# Recognizing a strand edge and its nonpolar flank on TsaE

An exposed β-strand beside a nonpolar patch poses a double chemical problem: a partner must satisfy the backbone's hydrogen bonds while fitting side chains against the neighbouring surface. Such a site occurs on TsaE, a tRNA threonylcarbamoyladenosine biosynthesis protein from Gammaproteobacteria. An 86-residue minibinder approaches it with its third strand and second helix.

Target sequence: MALGGALAGQFADGGIVYLSGDLGVGKTTLVRGLLRALGYEGRVKSPSYGLIESYVIDGRDIHHLDLYRLGHGEEIAYLGLEDLLTEGSLLLVEWPERGEGWLPGPDWHIHIDDREGGGRTIRVKR

Starting binder: MSKRERRKLSKEDVELLEYYLEKLRNSPDPSGDPRAYLEISGLHIKVRRDPNGEYEITIYPTNPDNPNYPELIEEIFIVFFEFLAQ

This is the structural model for those sequences.
Amino acid sequence: MALGGALAGQFADGGIVYLSGDLGVGKTTLVRGLLRALGYEGRVKSPSYGLIESYVIDGRDIHHLDLYRLGHGEEIAYLGLEDLLTEGSLLLVEWPERGEGWLPGPDWHIHIDDREGGGRTIRVKR
Amino acid sequence: MSKRERRKLSKEDVELLEYYLEKLRNSPDPSGDPRAYLEISGLHIKVRRDPNGEYEITIYPTNPDNPNYPELIEEIFIVFFEFLAQ
């Protein structure tokens, strides 16, 4: 929860964030924490059949893209991402490797791995 | 960005983590894969800067059943993210 709030502060003016790695439920938990830190009180679930779930929070557009079930990269072109990427909007992309070649480049790429013995690794590229 | 209370990390622990992260940032030869190791409250922490300039933090709890560790680990990650945002 608090980690999502710290991330929300970094993207107050919008941006593009990739979330990758084998975090189990942790990536969705991070998205939930971020949305709640921005003021969203509703139910958060991964996009399942539309690839994308969008929220408007205090006038800011937030788009959660989950590419786990992406069939072909060109399906991303039909999402019209360029129309969604307005000033101040935030795009959160889970499983970005599935959309390689079709996605806008990230401002932050966060890769999270669980490790044996309860450890956890986070790598960050900006 | 709202202020955050650091309930489990001491000021000294935050300063120690920030010291090592800054040392990695200022390393004269990042191709050497500089790294540091430290311990906070039974958490073994490795920080490194790889040759591509990416930062990595790994945390290994000595007792994964300790109920205080999830919040403490999250606080450490917050310091890490805040450092990288500078």
């Amino acid at each position: 929860m608090a980690l999502g709030g710290a991330l929300a502060g970094q993207f107050a003016d919008g941006g593009i964030v990739y979330l990758s790695g084998d975090l189990g439920v942790g990536k969705t938990t991070l998205v939930r924490g971020l949305l709640r830190a921005l003021g969203y009180e509703g139910r958060v679930k991964s996009p399942s059949y539309g690839l994308i779930e969008s929220y408007v929070i205090d006038g800011r557009d937030i788009h959660h893209l989950d590419l786990y079930r992406l069939g072909h990269g060109e399906e991303i072109a039909y999402l019209g991402l360029e129309d969604l990427l307005t000033e101040g909007s935030l795009l959160l992309v889970e499983w970005p490797e599935r959309g390689e070649g079709w996605l806008p480049g990230p401002d932050w790429h966060i890769h999270i791995d669980d490790r044996e013995g309860g450890g956890r690794t986070i790598r960050v590229k900006r | 960005m709202s202020k955050r209370e650091r309930r489990k990390l001491s000021k000294e622990d935050v300063e120690l983590l920030e010291y090592y992260l800054e040392k990695l940032r200022n390393s004269p030869d990042p191709s050497g894969d500089p790294r540091a190791y430290l311990e906070i409250s039974g958490l073994h922490i490795k920080v490194r800067r790889d040759p591509n300039g990416e930062y990595e933090i790994t945390i290994y709890p000595t007792n994964p059943d300790n109920p205080n560790y999830p919040e403490l680990i999250e606080e450490i990650f917050i310091v890490f993210f805040e450092f990288l945002a500078q």

All structures and outcomes described here are computational predictions, not laboratory measurements. Each step makes replacements in the current lead, the best binder so far.

## 1. I73R and I78E

On the binder's helix, Ile73 has no steady partner, while Ile78 rests against target Ala2, Leu3 and Ala6. The predicted effect of replacing both is positive, and the variant becomes the current lead.

Arg73 lies against target Arg120 despite their like charges, Glu78 keeps only Ala2, and binder Tyr69 gains a hydrogen bond to the backbone of target Gly118. These additions may outweigh the lost packing.

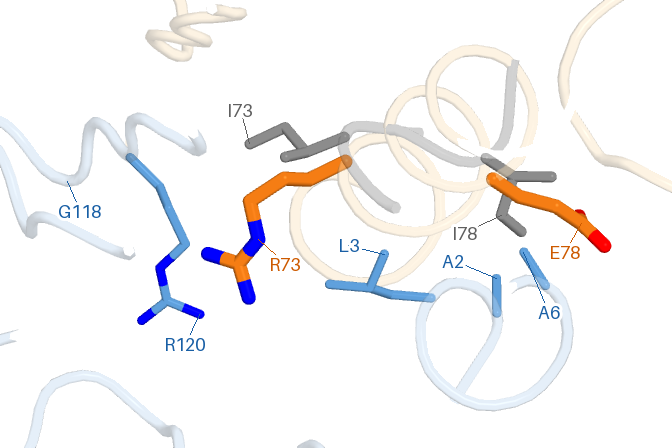
I78E and I73R, with old side chains gray, new ones orange, and target Ala2, Leu3, Ala6, Gly118 and Arg120 blue. These views use one predicted model apiece and draw its polar contacts as dashes; some don't hold up in repeat predictions, and the text doesn't count them.

## 2. Y60I and A85I

Binder Tyr60 touches target Arg115 and Gly119, and binder Ala85 touches target Trp108. With isoleucine at both positions, the prediction is essentially unchanged and the lead stays.

Ile85 adds target Ala6 and Gln10, while Ile60 gives up Gly119, so gains and losses may cancel.

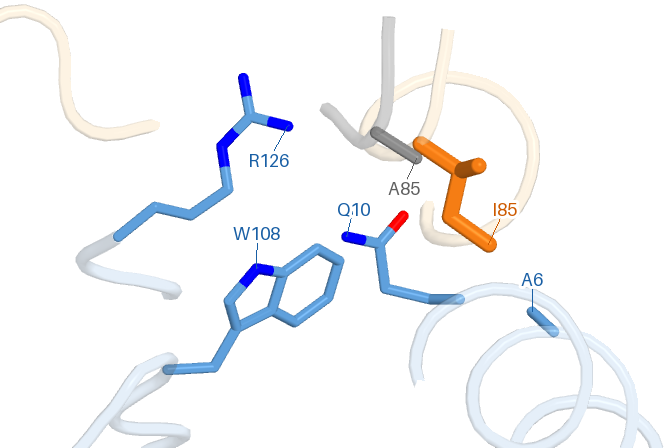
A85I beside target Ala6, Gln10, Trp108 and Arg126.

## 3. E56S and Y60V

These replacements shorten binder Glu56, which lies across target Thr121 and Arg123, and Tyr60, beside target Arg115 and Gly119. The variant comes out level in the prediction and is not kept.

Ser56 retains Arg123, and Val60 only grazes the target, suggesting that neither long side chain is essential.

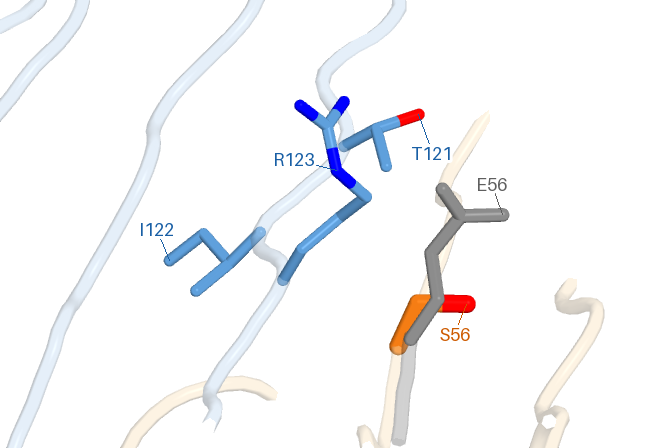
E56S opposite target Thr121, Ile122 and Arg123.

## 4. Y60L and E78L

Leucine replaces both Tyr60, against target Arg115 and Gly119, and Glu78, against target Ala2. The modelled interaction gets stronger, and both replacements carry forward.

The leucines keep Arg115 and Ala2 respectively, while binder Glu54 and Pro64 gain packing on target Arg123 and Gly117. Those gains also appear in step 3 without net benefit, so the contacts leave the improvement unexplained.

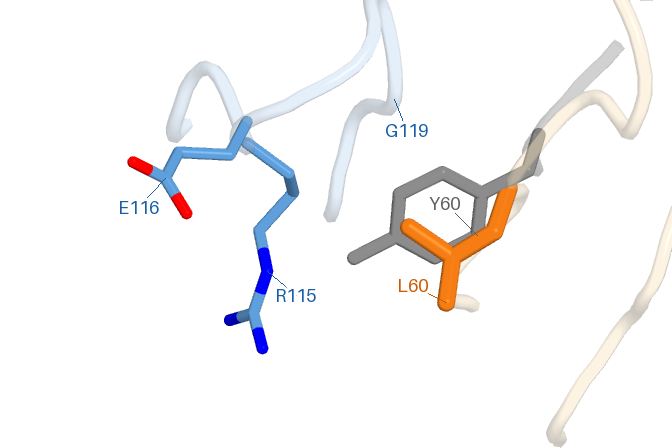
Y60L near target Arg115, Glu116 and Gly119.

## 5. L78K and F81Y

Binder Leu78 touches target Ala2, and Phe81 sits among target Leu3, Trp108, Ile110 and Ile122. The variant is predicted to bind more weakly and is dropped.

Lys78 still reaches Ala2, while Tyr81 trades Trp108 for target Val124. Bringing a hydroxyl into this nonpolar pocket plausibly carries a desolvation cost, though the lysine may contribute.

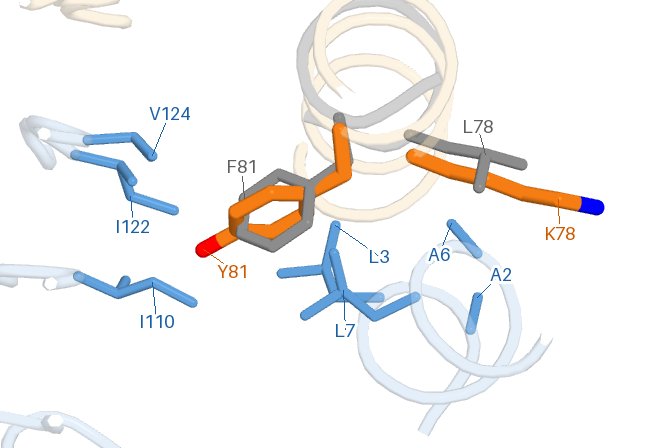
F81Y and L78K among target Ala2, Leu3, Ile110, Ile122 and Val124.

## 6. E54V, E56A and R73Q

Binder Glu54 forms a salt bridge with target Arg123, Glu56 contacts target Thr121 and Arg123, and Arg73 leans on target Arg120. With all three charges removed, the design comes out behind in the prediction, and the lead stands.

Val54 and Ala56 still touch Arg123 but cannot pair with its charge, and Gln73 scarcely reaches Arg120. Either loss could matter.

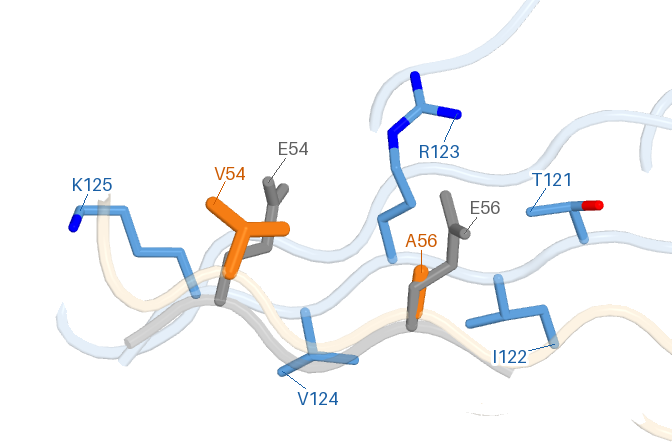
E54V and E56A along the target strand from Thr121 to Lys125.

## 7. I57L and P61N

Binder Ile57 pairs through its backbone with target Ile122, and Pro61 rests on target Gly118. The predicted effect is strongly negative, and neither replacement is kept.

Leu57 preserves the backbone bond, but Asn61 barely meets the target, and binder Pro64 and Tyr69 lose their hold on target Gly117 and Gly118. Proline's rigid ring may organize this region, although its role is not isolated.

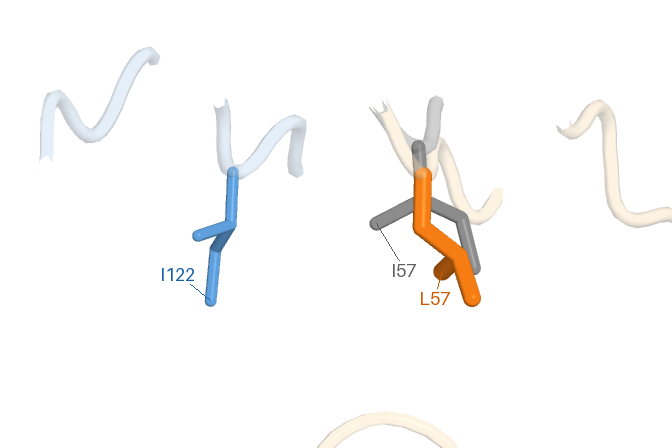
I57L next to target Ile122.

## 8. Y69M, F80Y and F81V

Binder Tyr69 hydrogen-bonds to target Gly118, Phe80 covers target Ile122 and Val124, and Phe81 fills the nonpolar pocket. The modelled interaction gets weaker, so the lead is retained.

The binder shifts, losing its salt bridge to Arg123 and its backbone bond to Val124. Tyr80 keeps its neighbours, but Met69 only brushes Gly118, and Val81 reaches just target Leu7 and Trp108. Valine may be too small for the pocket.

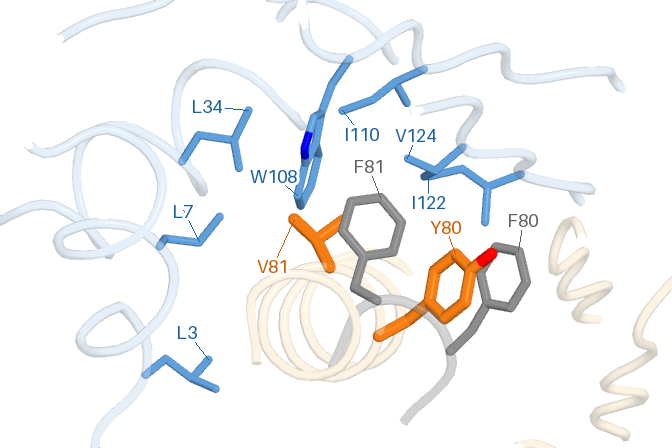
F81V and F80Y amid target Leu7, Trp108, Ile110, Ile122 and Val124.

## 9. L78I and A85R

In the current lead, Leu78 touches target Ala2 and Ala85 touches target Gln10. The predicted effect is neutral, and the lead is unchanged.

Ile78 adds target Leu3 and Ala6, and Arg85 stays on Gln10. More contact does not necessarily improve a prediction.

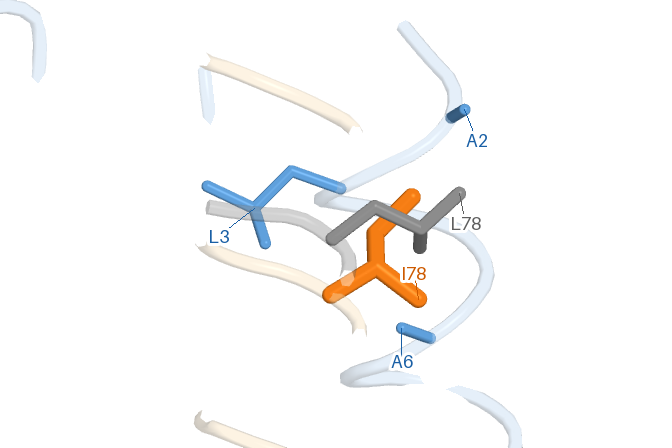
L78I beside target Ala2, Leu3 and Ala6.

## 10. F77L, L78I and L84R

Binder Phe77 contacts target Leu3, Arg120 and Ile122, Leu78 meets target Ala2, and Leu84 lies on target Trp108 and Val124. The variant falls far behind in the prediction and is discarded.

Leu77 loses Arg120, Arg84 presses against target Arg126, and binder Glu54 loses its salt bridge. Since L78I is tolerated in step 9, the likelier causes are the missing aromatic ring or the new charge on a nonpolar surface.

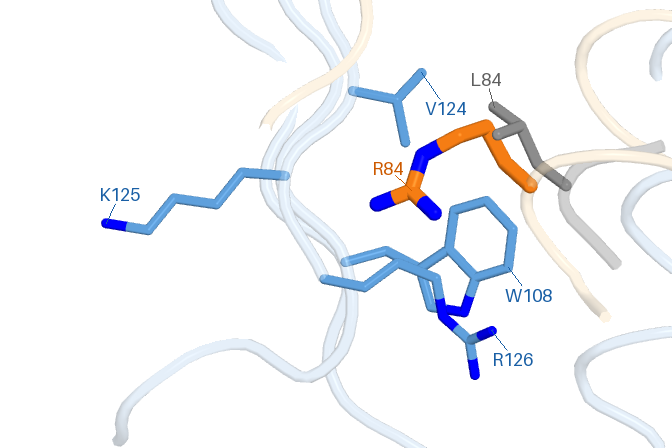
L84R with target Trp108, Val124, Lys125 and Arg126.

## 11. P61A and F81R

Alanine replaces Pro61, on target Gly118, and arginine replaces Phe81, in the pocket by target Trp108 and Ile110. This design is predicted to bind much more weakly and is set aside.

No reliable arrangement of the complex emerges, so new contacts cannot be assigned. Burying a charge is a plausible obstacle, possibly compounded by losing the proline.

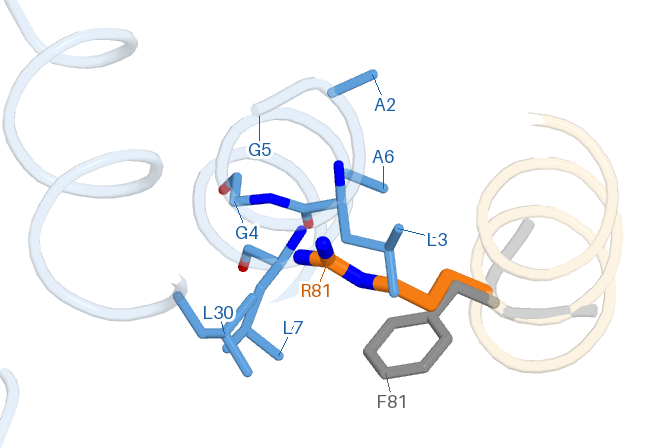
F81R, superimposed on the earlier design's pose, near target Leu3, Ala6, Leu7 and Leu30.

## 12. Y55W, E74D and F81L

Binder Tyr55 pairs with the backbone of target Val124, Glu74 skims target Met1 and Leu3, and Phe81 contacts target Leu3, Trp108, Ile110 and Ile122. The variant comes out ahead in the prediction and becomes the current lead.

Trp55 keeps the backbone bond, and Asp74 remains peripheral. Leu81 nestles among target Leu7, Leu30, Trp108 and Ile110, binder Leu78 reaches target Gly33 and Leu34, and binder Glu82 hydrogen-bonds to the backbone of target Gly4. Leucine may let the helix seat better, offsetting the loss of binder Glu54's salt bridge, but the three replacements are not tested separately.

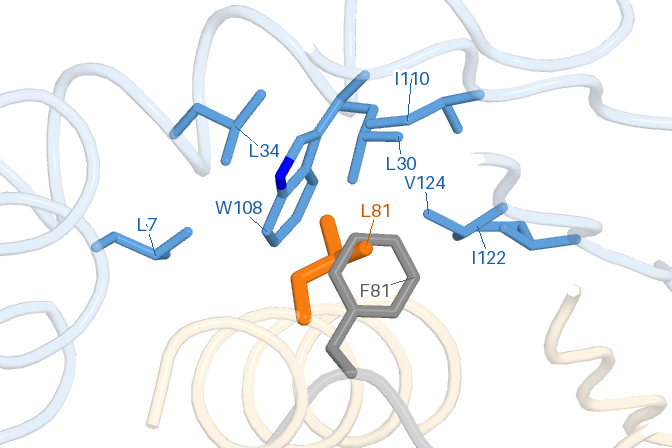
F81L surrounded by target Leu7, Leu30, Leu34, Trp108 and Ile110.

## 13. R73E and L78I

Binder Arg73 lies beside target Arg120, and Leu78 now spans target Leu3, Gly33 and Leu34. The modelled interaction gets much weaker, and the lead holds.

Glu73 makes a salt bridge with Arg120, yet Ile78 retains only Gly33, and binder Pro64 and Tyr69 release target Gly117 and Gly118. The charge pair apparently cannot repay these losses. Isoleucine's branching, tolerated earlier, may fit the new surroundings poorly.

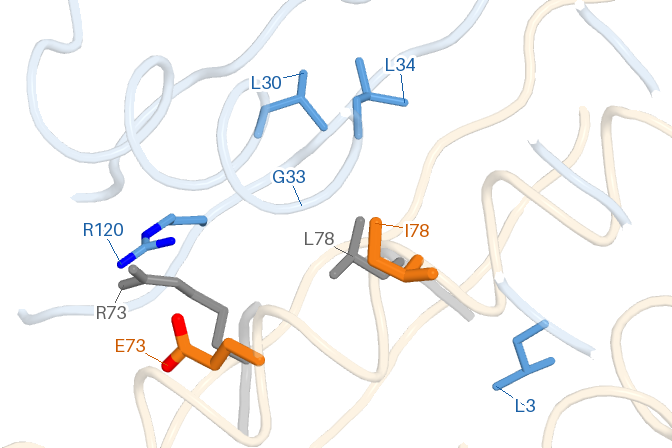
L78I and R73E with target Leu3, Gly33, Leu34 and Arg120.

## 14. I59R, L78T and E82W

Binder Ile59 pairs with the backbone of target Arg120, Leu78 contacts target Leu3, Gly33 and Leu34, and Glu82 hydrogen-bonds to the target backbone from Gly4 to Leu7. The predicted effect is sharply negative, and the variant is rejected.

Arg59 maintains the pairing, but Thr78 keeps only Leu3, and Trp82 merely rests on target Ala6. A carboxylate suits the free amide groups at the start of a helix, so losing this cap probably contributes.

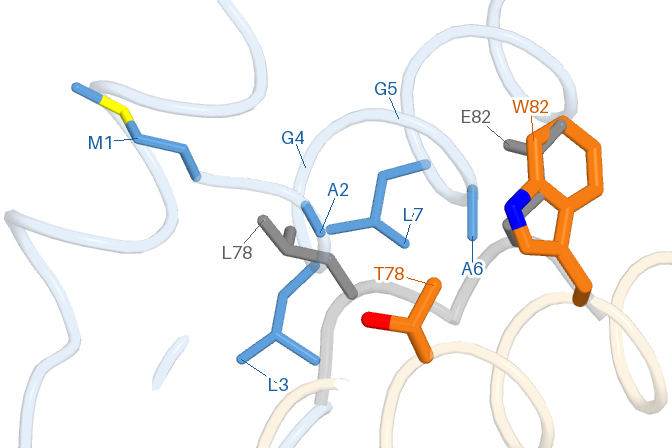
E82W and L78T beside the target segment from Met1 to Leu7.

## 15. L81E and L84D

Acidic residues replace Leu81, in the target's pocket, and Leu84, on target Trp108 and Val124. The design is predicted to bind far more weakly and goes no further.

Its placement on the target is uncertain. The likely difficulty is stripping water from carboxylates to set them against nonpolar side chains.

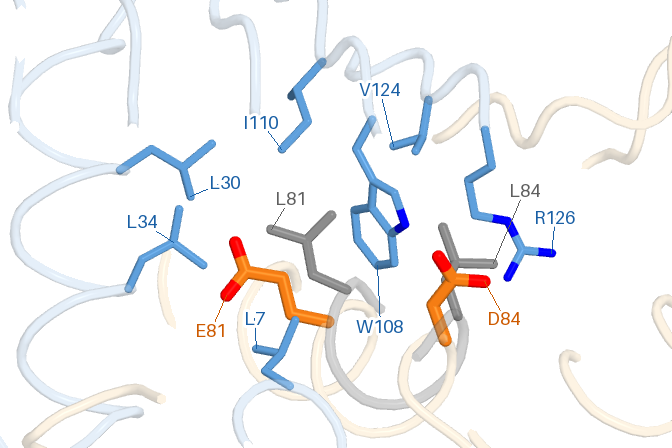
L81E and L84D, overlaid on the earlier design's pose, with target Leu7, Leu30, Trp108, Ile110 and Val124.

## 16. I57V, L78Q and A85I

Binder Ile57 pairs with target Ile122, Leu78 touches target Leu3, Gly33 and Leu34, and Ala85 fits against target Ala6, Leu7, Gln10 and Trp108. The variant comes out far behind in the prediction and is not adopted.

Val57 keeps its backbone bond, but Gln78 hardly reaches Gly33, Ile85 retains only Leu7 and Gln10, and binder Leu81 loses Leu7 and Trp108. Bulk at position 85, tolerated before step 12, may now prop the helix away, while glutamine may suit the nonpolar patch poorly.

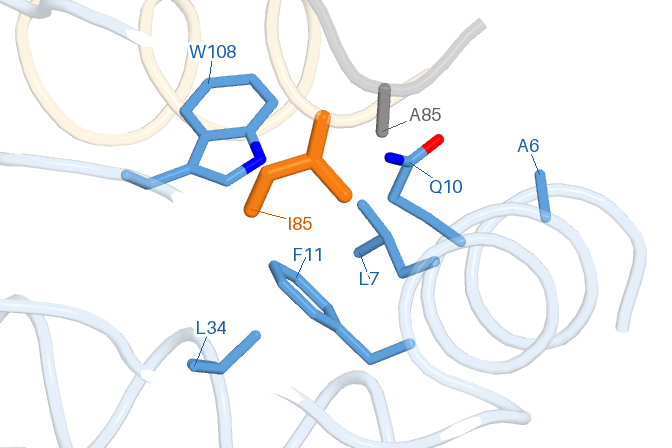
A85I near target Ala6, Leu7, Gln10 and Trp108.

## What TsaE asks of a binder

The best design is that of step 12, predicted to bind much more tightly than the start. It carries Y55W, Y60L, I73R, E74D, I78L and F81L.

Final binder: MSKRERRKLSKEDVELLEYYLEKLRNSPDPSGDPRAYLEISGLHIKVRRDPNGEWEITILPTNPDNPNYPELRDEIFLVFLEFLAQ

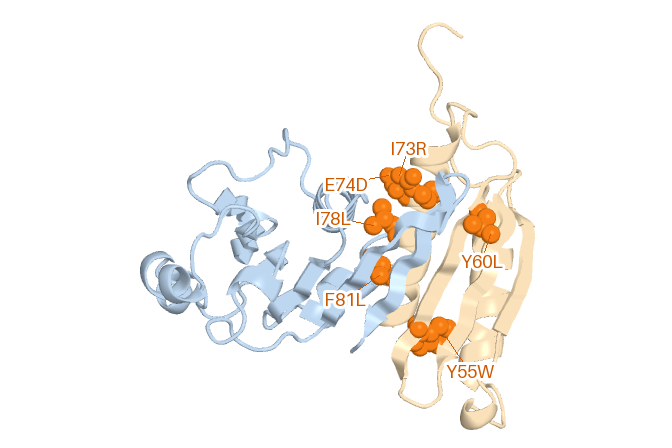
The final complex, with the target pale blue, the binder pale orange, and side chains that differ from the start as orange spheres.

Because the replacements come in groups, preferences at single positions remain inferences. The predictions favor a binder strand whose positions 55, 57 and 59 pair with the backbone of target Val124, Ile122 and Arg120. Nearby, they favor binder Pro61 and Tyr69 against target Gly118, and Arg73 alongside target Arg120 despite the like charge.

On the binder's helix, they favor a nonpolar face of Phe77, Leu78, Leu81 and Leu84, a carboxylate at 82 to cap the target's first helix, and, in the final arrangement, a small residue at 85. They disfavor polar or charged groups at 81, charge at 84, and changes that loosen the hold on target Gly117 and Gly118, even when a salt bridge comes in exchange.